Researcher: How does a nanobody grip a surface that mixes charged carboxylates with greasy side chains? Covering an acid costs it its water, so the binder must offer polar partners while fitting the nonpolar patches nearby. The target is protein Rof from an unclassified Pseudomonas.

Target sequence: MNDSYQPIACDLYDYLEIACLHHYQLRIELTDGSELEAEAVNTAITANKEEFFVVRGTGGEQRLRMDRLLAITPLDAGASFGRVLLGNARC

Starting nanobody: QVQLQESGGGLVQPGGSLRLSCAASGSIFSTSSVGWYRQAPGKQREPVAISFLYGLLMYAEPVKGRFTISRDNAQNKVYLQMNSLKPEDTAVYYCWLRSRYDRRESWGQGTQVTVSS

Predicted complex (target, then binder):
């Protein structure tokens, strides 16, 4: 069953943190089928517990809701991981 | 507020071993990434080893194969086993924590590790 779940997949969260640690340039695939390229900057959370991945592209910073992320792929040479596909929660 | 207390630093000969411990106060340890940074004299603080919240690990390249990070969520502790120490490992080692739901970083006061004949 691959329906969307409310919270963030465990594997994704750690990879988002790793990407922010290294400020990787990422290809980001979203669940609506769209893609973008941006630098990982930070993670954020709102008062109502929605979590966002903060990225910086050519147009500036934007916030991507974490449950809308399908996959991330670091573009940096020597990056510590390749494409990570979401949906394999192990919490 | 999270408080972090390091222990286990000291003077050791090249090739020796030390185990650093960090105890965290408060309830956010089990929802946090935790790890160790170090700062040598005249250099910027750099990450050494991180145990991310859901189990992924990062080691800085100079320490791979020699250092091992571990965490005990039941006791709110993170450890750094440092083997085959080199003079280049001399630094103040800082415990670090970042809460997923607090978004704050917390730092310990640091523990000195000196590797010297």
């Amino acid at each position: 069953m691959n329906d969307s779940y409310q919270p963030i997949a465990c594997d994704l969260y750690d990879y988002l943190e790793i990407a922010c640690l290294h400020h990787y340039q990422l290809r980001i695939e979203l669940t609506d089928g769209s893609e973008l390229e941006a630098e990982a900057v930070n993670t954020a959370i709102t008062a109502n517990k929605e979590e966002f991945f903060v990225v910086r592209g050519t147009g500036g910073e934007q916030r991507l809701r974490m449950d809308r992320l399908l996959a991330i792929t670091p573009l940096d040479a020597g990056a510590s991981f390749g494409r990570v596909l979401l949906g394999n929660a192990r919490c | 507020q999270v408080q972090l207390q390091e222990s286990g630093g000291g003077l050791v000969q090249p090739g020796g071993s030390l185990r650093l411990s960090c105890a965290a106060s408060g309830s956010i340890f089990s929802t946090s990434s935790v790890g160790w940074y170090r700062q040598a004299p005249g250099k910027q603080r750099e990450p050494v080893a991180i145990s991310f919240l859901y189990g992924l690990l990062m080691y800085a390249e100079p320490v791979k194969g020699r250092f091992t990070i571990s965490r005990d969520n039941a006791q709110n502790k993170v450890y750094l086993q440092m083997n085959s120490l080199k003079p280049e490992d001399t630094a103040v080692y800082y415990c670090w924590l970042r809460s997923r739901y607090d978004r704050r970083e917390s730092w310990g006061q640091g523990t000195q590790v000196t590797v010297s004949s």

Modeller: The structures here are computed, and every verdict on binding comes from a predicted score rather than a measurement. Numbering runs sequentially along each chain, without an antibody scheme. At the start, the binder's CDR2 lies against a helical stretch of the target that includes D14, I18 and L21, while CDR3 reaches the target's strand residues N42, A44, I45 and E51. Each candidate is compared with the working design, the best so far.

Researcher: What does R100W do in CDR3?

Modeller: It scores below the starting design, which stays. Arginine lies against target Y13 and forms a salt bridge with target E51. Tryptophan keeps Y13, reaches target I45 and hydrogen-bonds to E51, but is uncharged. Binder R103 also leaves target A44. The extra surface apparently cannot replace the charge pair.

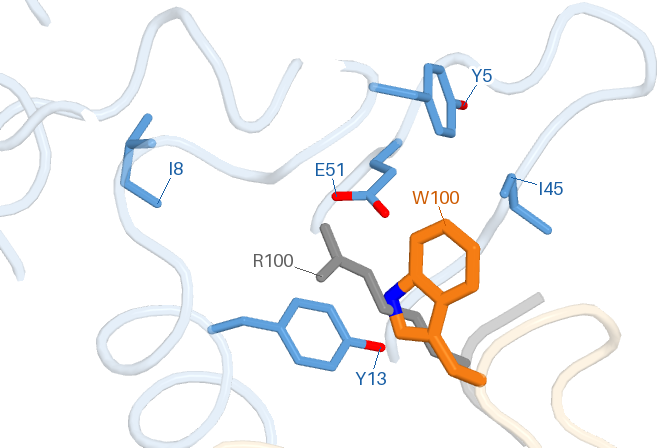
R100W near target Y13, I45 and E51, with the old side chain gray, the new one orange and target residues blue. Dashes in these pictures mark polar contacts in a single prediction; the text goes by what most predictions agree on, which may be fewer bonds.

Researcher: And Y54G/L56M, in CDR2?

Modeller: This pair scores above the start and becomes the working design. Glycine gives up the tyrosine's contacts with target C10, Y13 and C91 but keeps the backbone hydrogen bond to target D14, and binder L53 now meets C10. Methionine, like leucine, covers target D14, Y15 and I18. The loop may settle better without the ring, though neither substitution can take the credit alone.

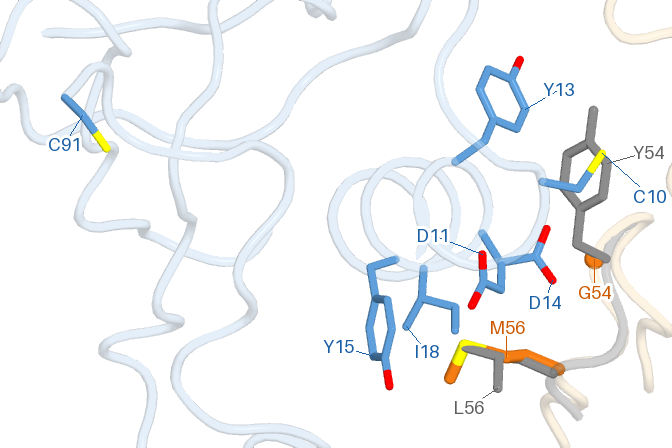
Y54G/L56M among target C10, Y13, D14, Y15 and I18.

Researcher: How does S33N/Y101E compare?

Modeller: It scores level with the working design and is not kept. In CDR1, serine has no steady contact, and asparagine only grazes target D14 and E17. In CDR3, both tyrosine and glutamate merely brush target I45 and K49. Little is gained or lost.

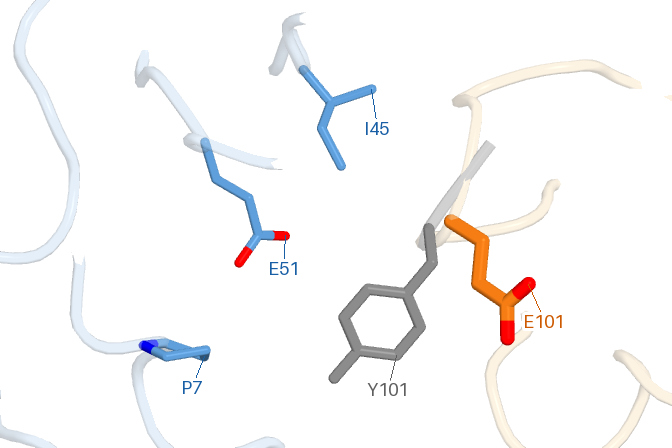
Y101E beside target P7, I45 and E51.

Researcher: What about L53N/R100Y?

Modeller: That falls far below, so it is dropped. Leucine's contacts with target C10 and Y13 give way to asparagine's faint touch on target D14. Tyrosine hydrogen-bonds to target E51 but loses arginine's salt bridge and its bond to the backbone of target I8. Either loss could matter, and new contacts from binder S33, R98 and R103 don't compensate.

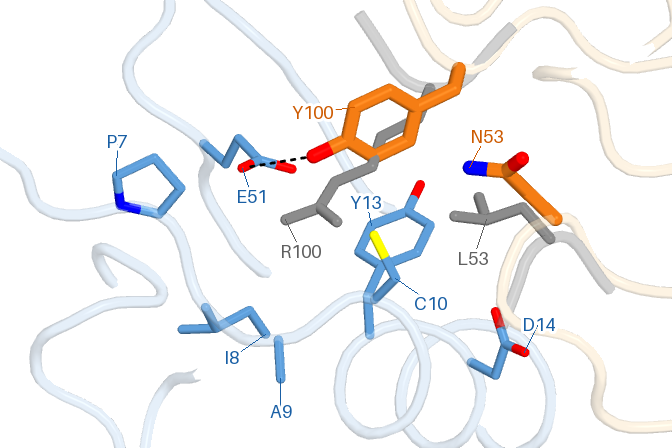
L53N/R100Y with target I8, C10, Y13, D14 and E51.

Researcher: Where does Y101W/R103L land?

Modeller: Above the working design, which it replaces. Where tyrosine hardly reached the target, tryptophan rests against target P7 and E51, and its backbone bonds to target K49. Leucine trades arginine's hydrogen bonds to target N42 and T43 for nonpolar contact with target A44 and I45. Binder S33 also gains a bond to target E17. Better coverage of this edge plausibly helps, but the credit belongs to the pair.

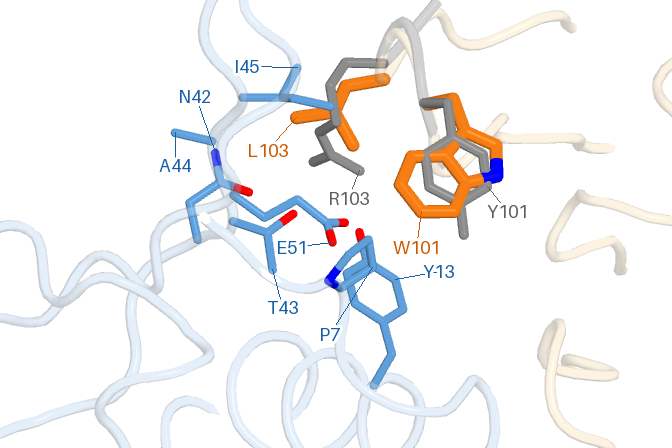
Y101W/R103L near target P7, T43, A44, I45 and E51.

Researcher: Does R98H change anything?

Modeller: It scores below, and the binder keeps R98. Arginine hydrogen-bonds to target N42 and T43, whereas the shorter histidine bonds to target E17 instead. Reaching the strand seems to be worth more.

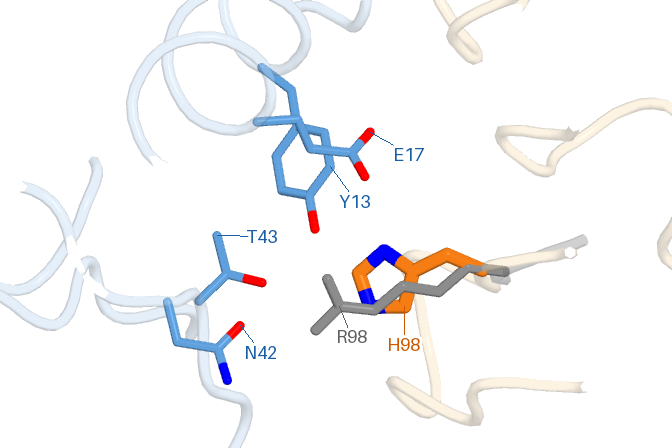
R98H with target E17, N42 and T43.

Researcher: What happens with G54R/M58T?

Modeller: The candidate scores far below and is discarded. The prediction finds no reliable placement for it, so there are no new contacts to read. Before, glycine's backbone bonds to target D14 and methionine covers target L21. Crowding at one site or lost coverage at the other could be responsible.

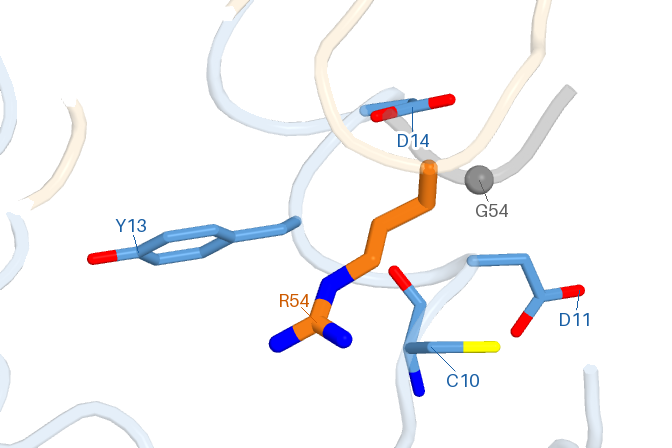
G54R near target C10, D11, Y13 and D14.

Researcher: And M58Y/L103N?

Modeller: It ties with the working design, which stays. Tyrosine keeps methionine's contact with target L21 and adds target H22. Asparagine stays against target A44 and I45 and adds a bond to the I45 backbone. Both positions seem to have some latitude, unless opposite effects cancel.

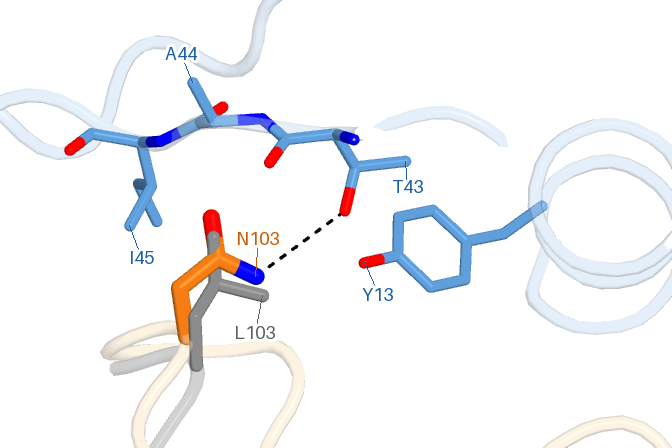
L103N beside target T43, A44 and I45.

Researcher: How does F52R fare?

Modeller: Far below, and phenylalanine stays. Its ring spans target D14, E17 and I18, while the arginine version has no dependable docking arrangement. Two nearby acids might seem to invite a positive charge, but the site probably needs a flat, nonpolar face against I18 and the stems of those acids.

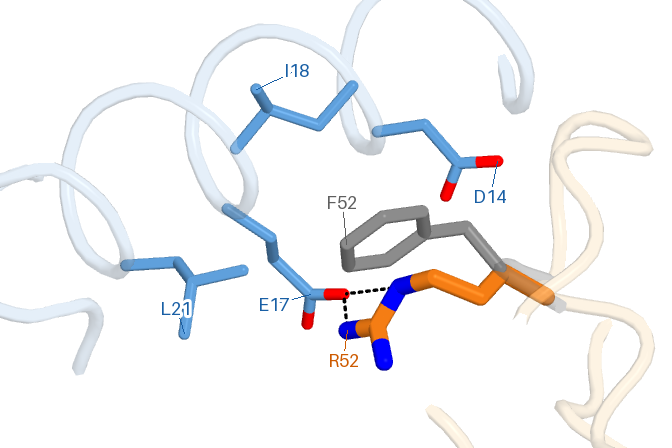
F52R among target D14, E17, I18 and L21.

Researcher: What of G54R/L103V?

Modeller: It scores far below and is set aside. Arginine reaches target C10 and D11 and keeps the backbone bond to target D14, but binder G55 and M56 both lose theirs. Valine retains target I45 and loses target A44. A new salt bridge from binder R98 to target E17 doesn't rescue it. I suspect a disturbed CDR2 loop, though valine may contribute.

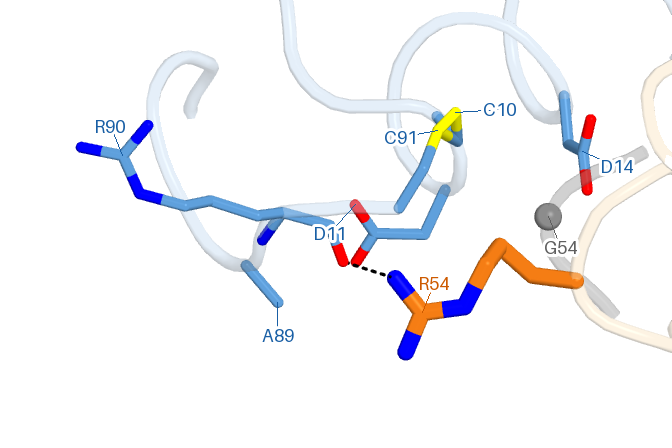
G54R with target C10, D11 and D14.

Researcher: And R100Y by itself?

Modeller: Alone, it scores far below the working design, so arginine remains. Tyrosine still meets target Y13 and hydrogen-bonds to target E51, but the salt bridge and the bond to target I8's backbone disappear. Binder L53 also leaves target C10, and binder W101 leaves E51. Together with the tryptophan result, this suggests that a neutral ring cannot replace arginine's charge and multiple hydrogen-bond donors.

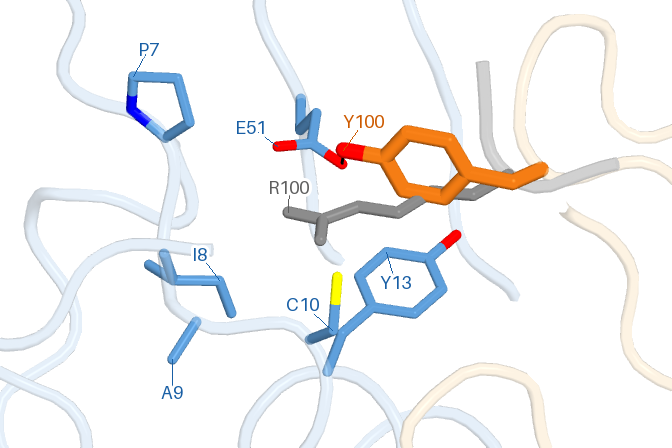
R100Y near target I8, Y13 and E51.

Researcher: How about S33M/D102F?

Modeller: That pair comes in below and is not adopted. Methionine touches target E17 but cannot supply serine's hydrogen bond to it. Aspartate only skims target I45, and phenylalanine finds no lasting contact. Binder G55 and M56 lose their backbone bonds to target D14, while binder L53 gains one. That shift may be the cost, but I can't assign it to either substitution.

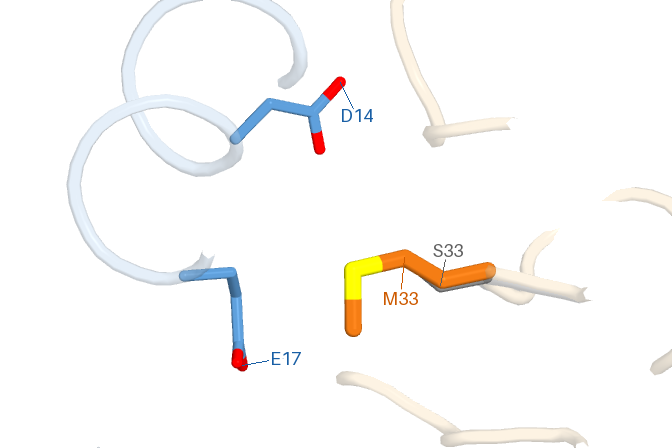
S33M beside target D14 and E17.

Researcher: What does D102V give?

Modeller: About the same score, so aspartate stays. Its glancing contact with target I45 disappears and valine makes no steady one, although binder W101 picks up I45. Position 102 appears to contribute little directly.

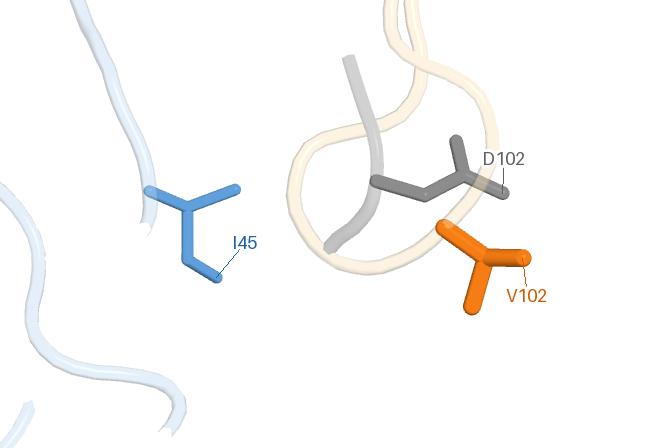
D102V with target I45.

Researcher: Where does G54T/M58L fall?

Modeller: Below the working design, which is unchanged. Threonine adds contact with target C10 and D11 and another bond to target D14, and leucine covers target H22 as well as L21. Yet binder G55 and M56 lose their backbone bonds to D14, and binder framework residue P47 leaves L21. The added contacts seem to come at the expense of the loop's seating.

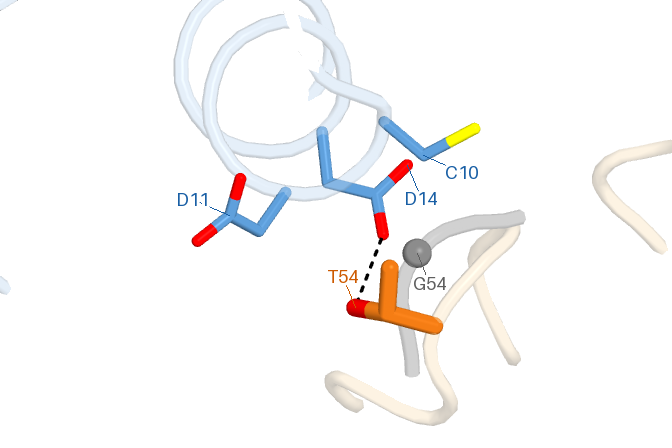
G54T near target C10, D11 and D14.

Researcher: And R98I/R100S?

Modeller: It ends up far below and is dropped. No trustworthy complex is predicted. The arginines supply bonds to target N42, T43 and I8 and the salt bridge to target E51. Isoleucine has no polar tip and serine is short and neutral, so CDR3 probably loses its polar anchors.

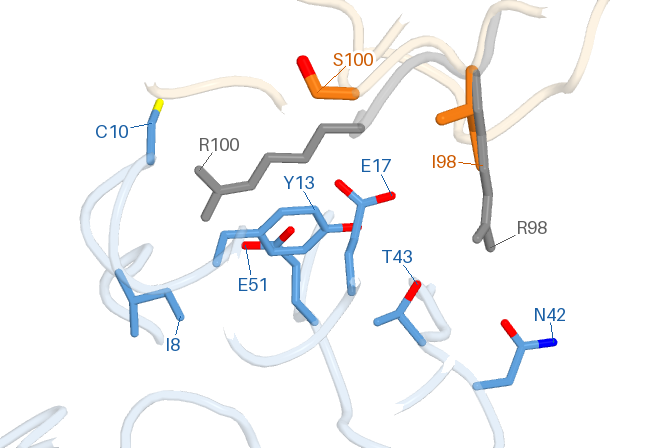
R98I/R100S, overlaid on the earlier design's pose, with target I8, N42, T43 and E51.

Researcher: What is the result for G54K/M58V?

Modeller: A score far below the working design, so neither is kept. Lysine reaches target C10 and D11, and valine touches target I18 and L21. Again binder L53 gains a backbone bond to target D14 while binder G55 and M56 lose theirs, and binder S33 lets go of target E17. The pattern points toward position 54, without clearing valine.

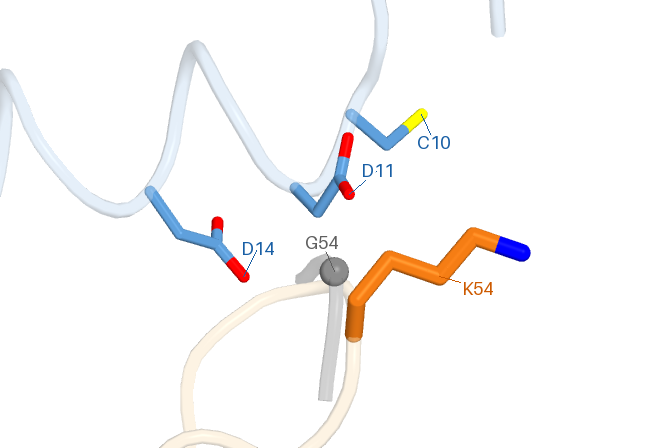
G54K beside target C10, D11 and D14.

Researcher: And G54A alone?

Modeller: It scores below, so glycine stays. Alanine's methyl touches target C10 and D11, and the backbone bonds to target D14 survive, so the contacts don't explain the drop. This does isolate a preference for glycine over alanine, perhaps because space is tight or the turn needs backbone angles that glycine adopts most easily.

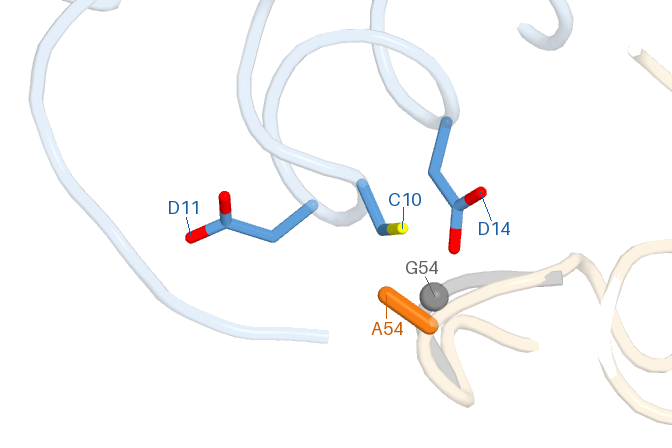
G54A with target C10, D11 and D14.

Researcher: What does S99N do?

Modeller: It scores above the working design and takes its place. Neither serine nor asparagine holds a steady contact with the target. Binder L53 gains a backbone bond to target D14, but so it does in several lower-scoring candidates. An effect on CDR3's shape is possible, though the contacts leave the gain unexplained.

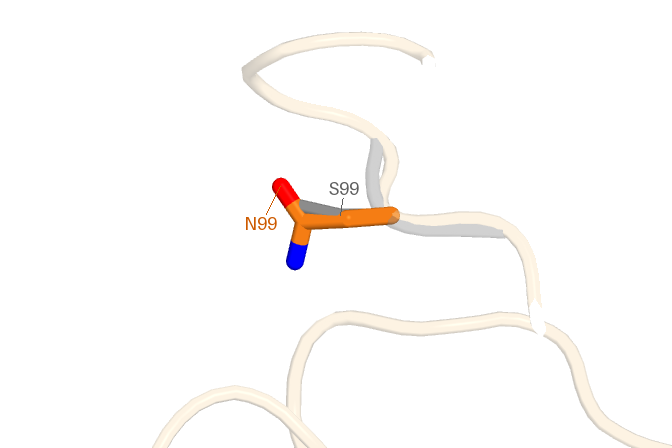
S99N, with no target residue close enough to be drawn.

Researcher: Which design is best overall?

Modeller: The one carrying Y54G/L56M/S99N/Y101W/R103L. It scores far above the start, with a confidently predicted interface.

Final nanobody: QVQLQESGGGLVQPGGSLRLSCAASGSIFSTSSVGWYRQAPGKQREPVAISFLGGMLMYAEPVKGRFTISRDNAQNKVYLQMNSLKPEDTAVYYCWLRNRWDLRESWGQGTQVTVSS

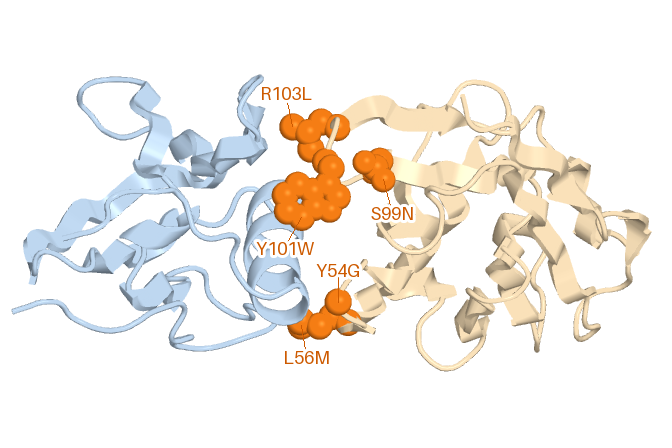
The final complex, with the target pale blue, the binder pale orange and side chains that differ from the start as orange spheres.

Researcher: So what does this target want from a binder?

Modeller: The predictions favor a CDR2 whose backbone, from position 53 to 56, hydrogen-bonds to target D14, with glycine at 54. Around that they favor nonpolar side chains: binder F52 and M56 over target I18, binder L53 against target C10, and binder P47, I50 and M58 around target L21. Binder S33 offers target E17 a small polar partner.

In CDR3 they favor two arginines, R98 reaching target N42 and T43, and R100 pairing with target E51 and the backbone of target I8. Binder W101 and L103, favored as a pair, cover target P7, A44 and I45. Asparagine is preferred to serine at binder position 99, while 58, 102 and 103 appear to tolerate some variation.

The changes to avoid are adding a side chain at 54, putting arginine in place of F52, and giving up either anchoring arginine. Extra contacts alone do not raise predicted binding here, particularly when they displace the bonds to target D14 or the charge pair with target E51.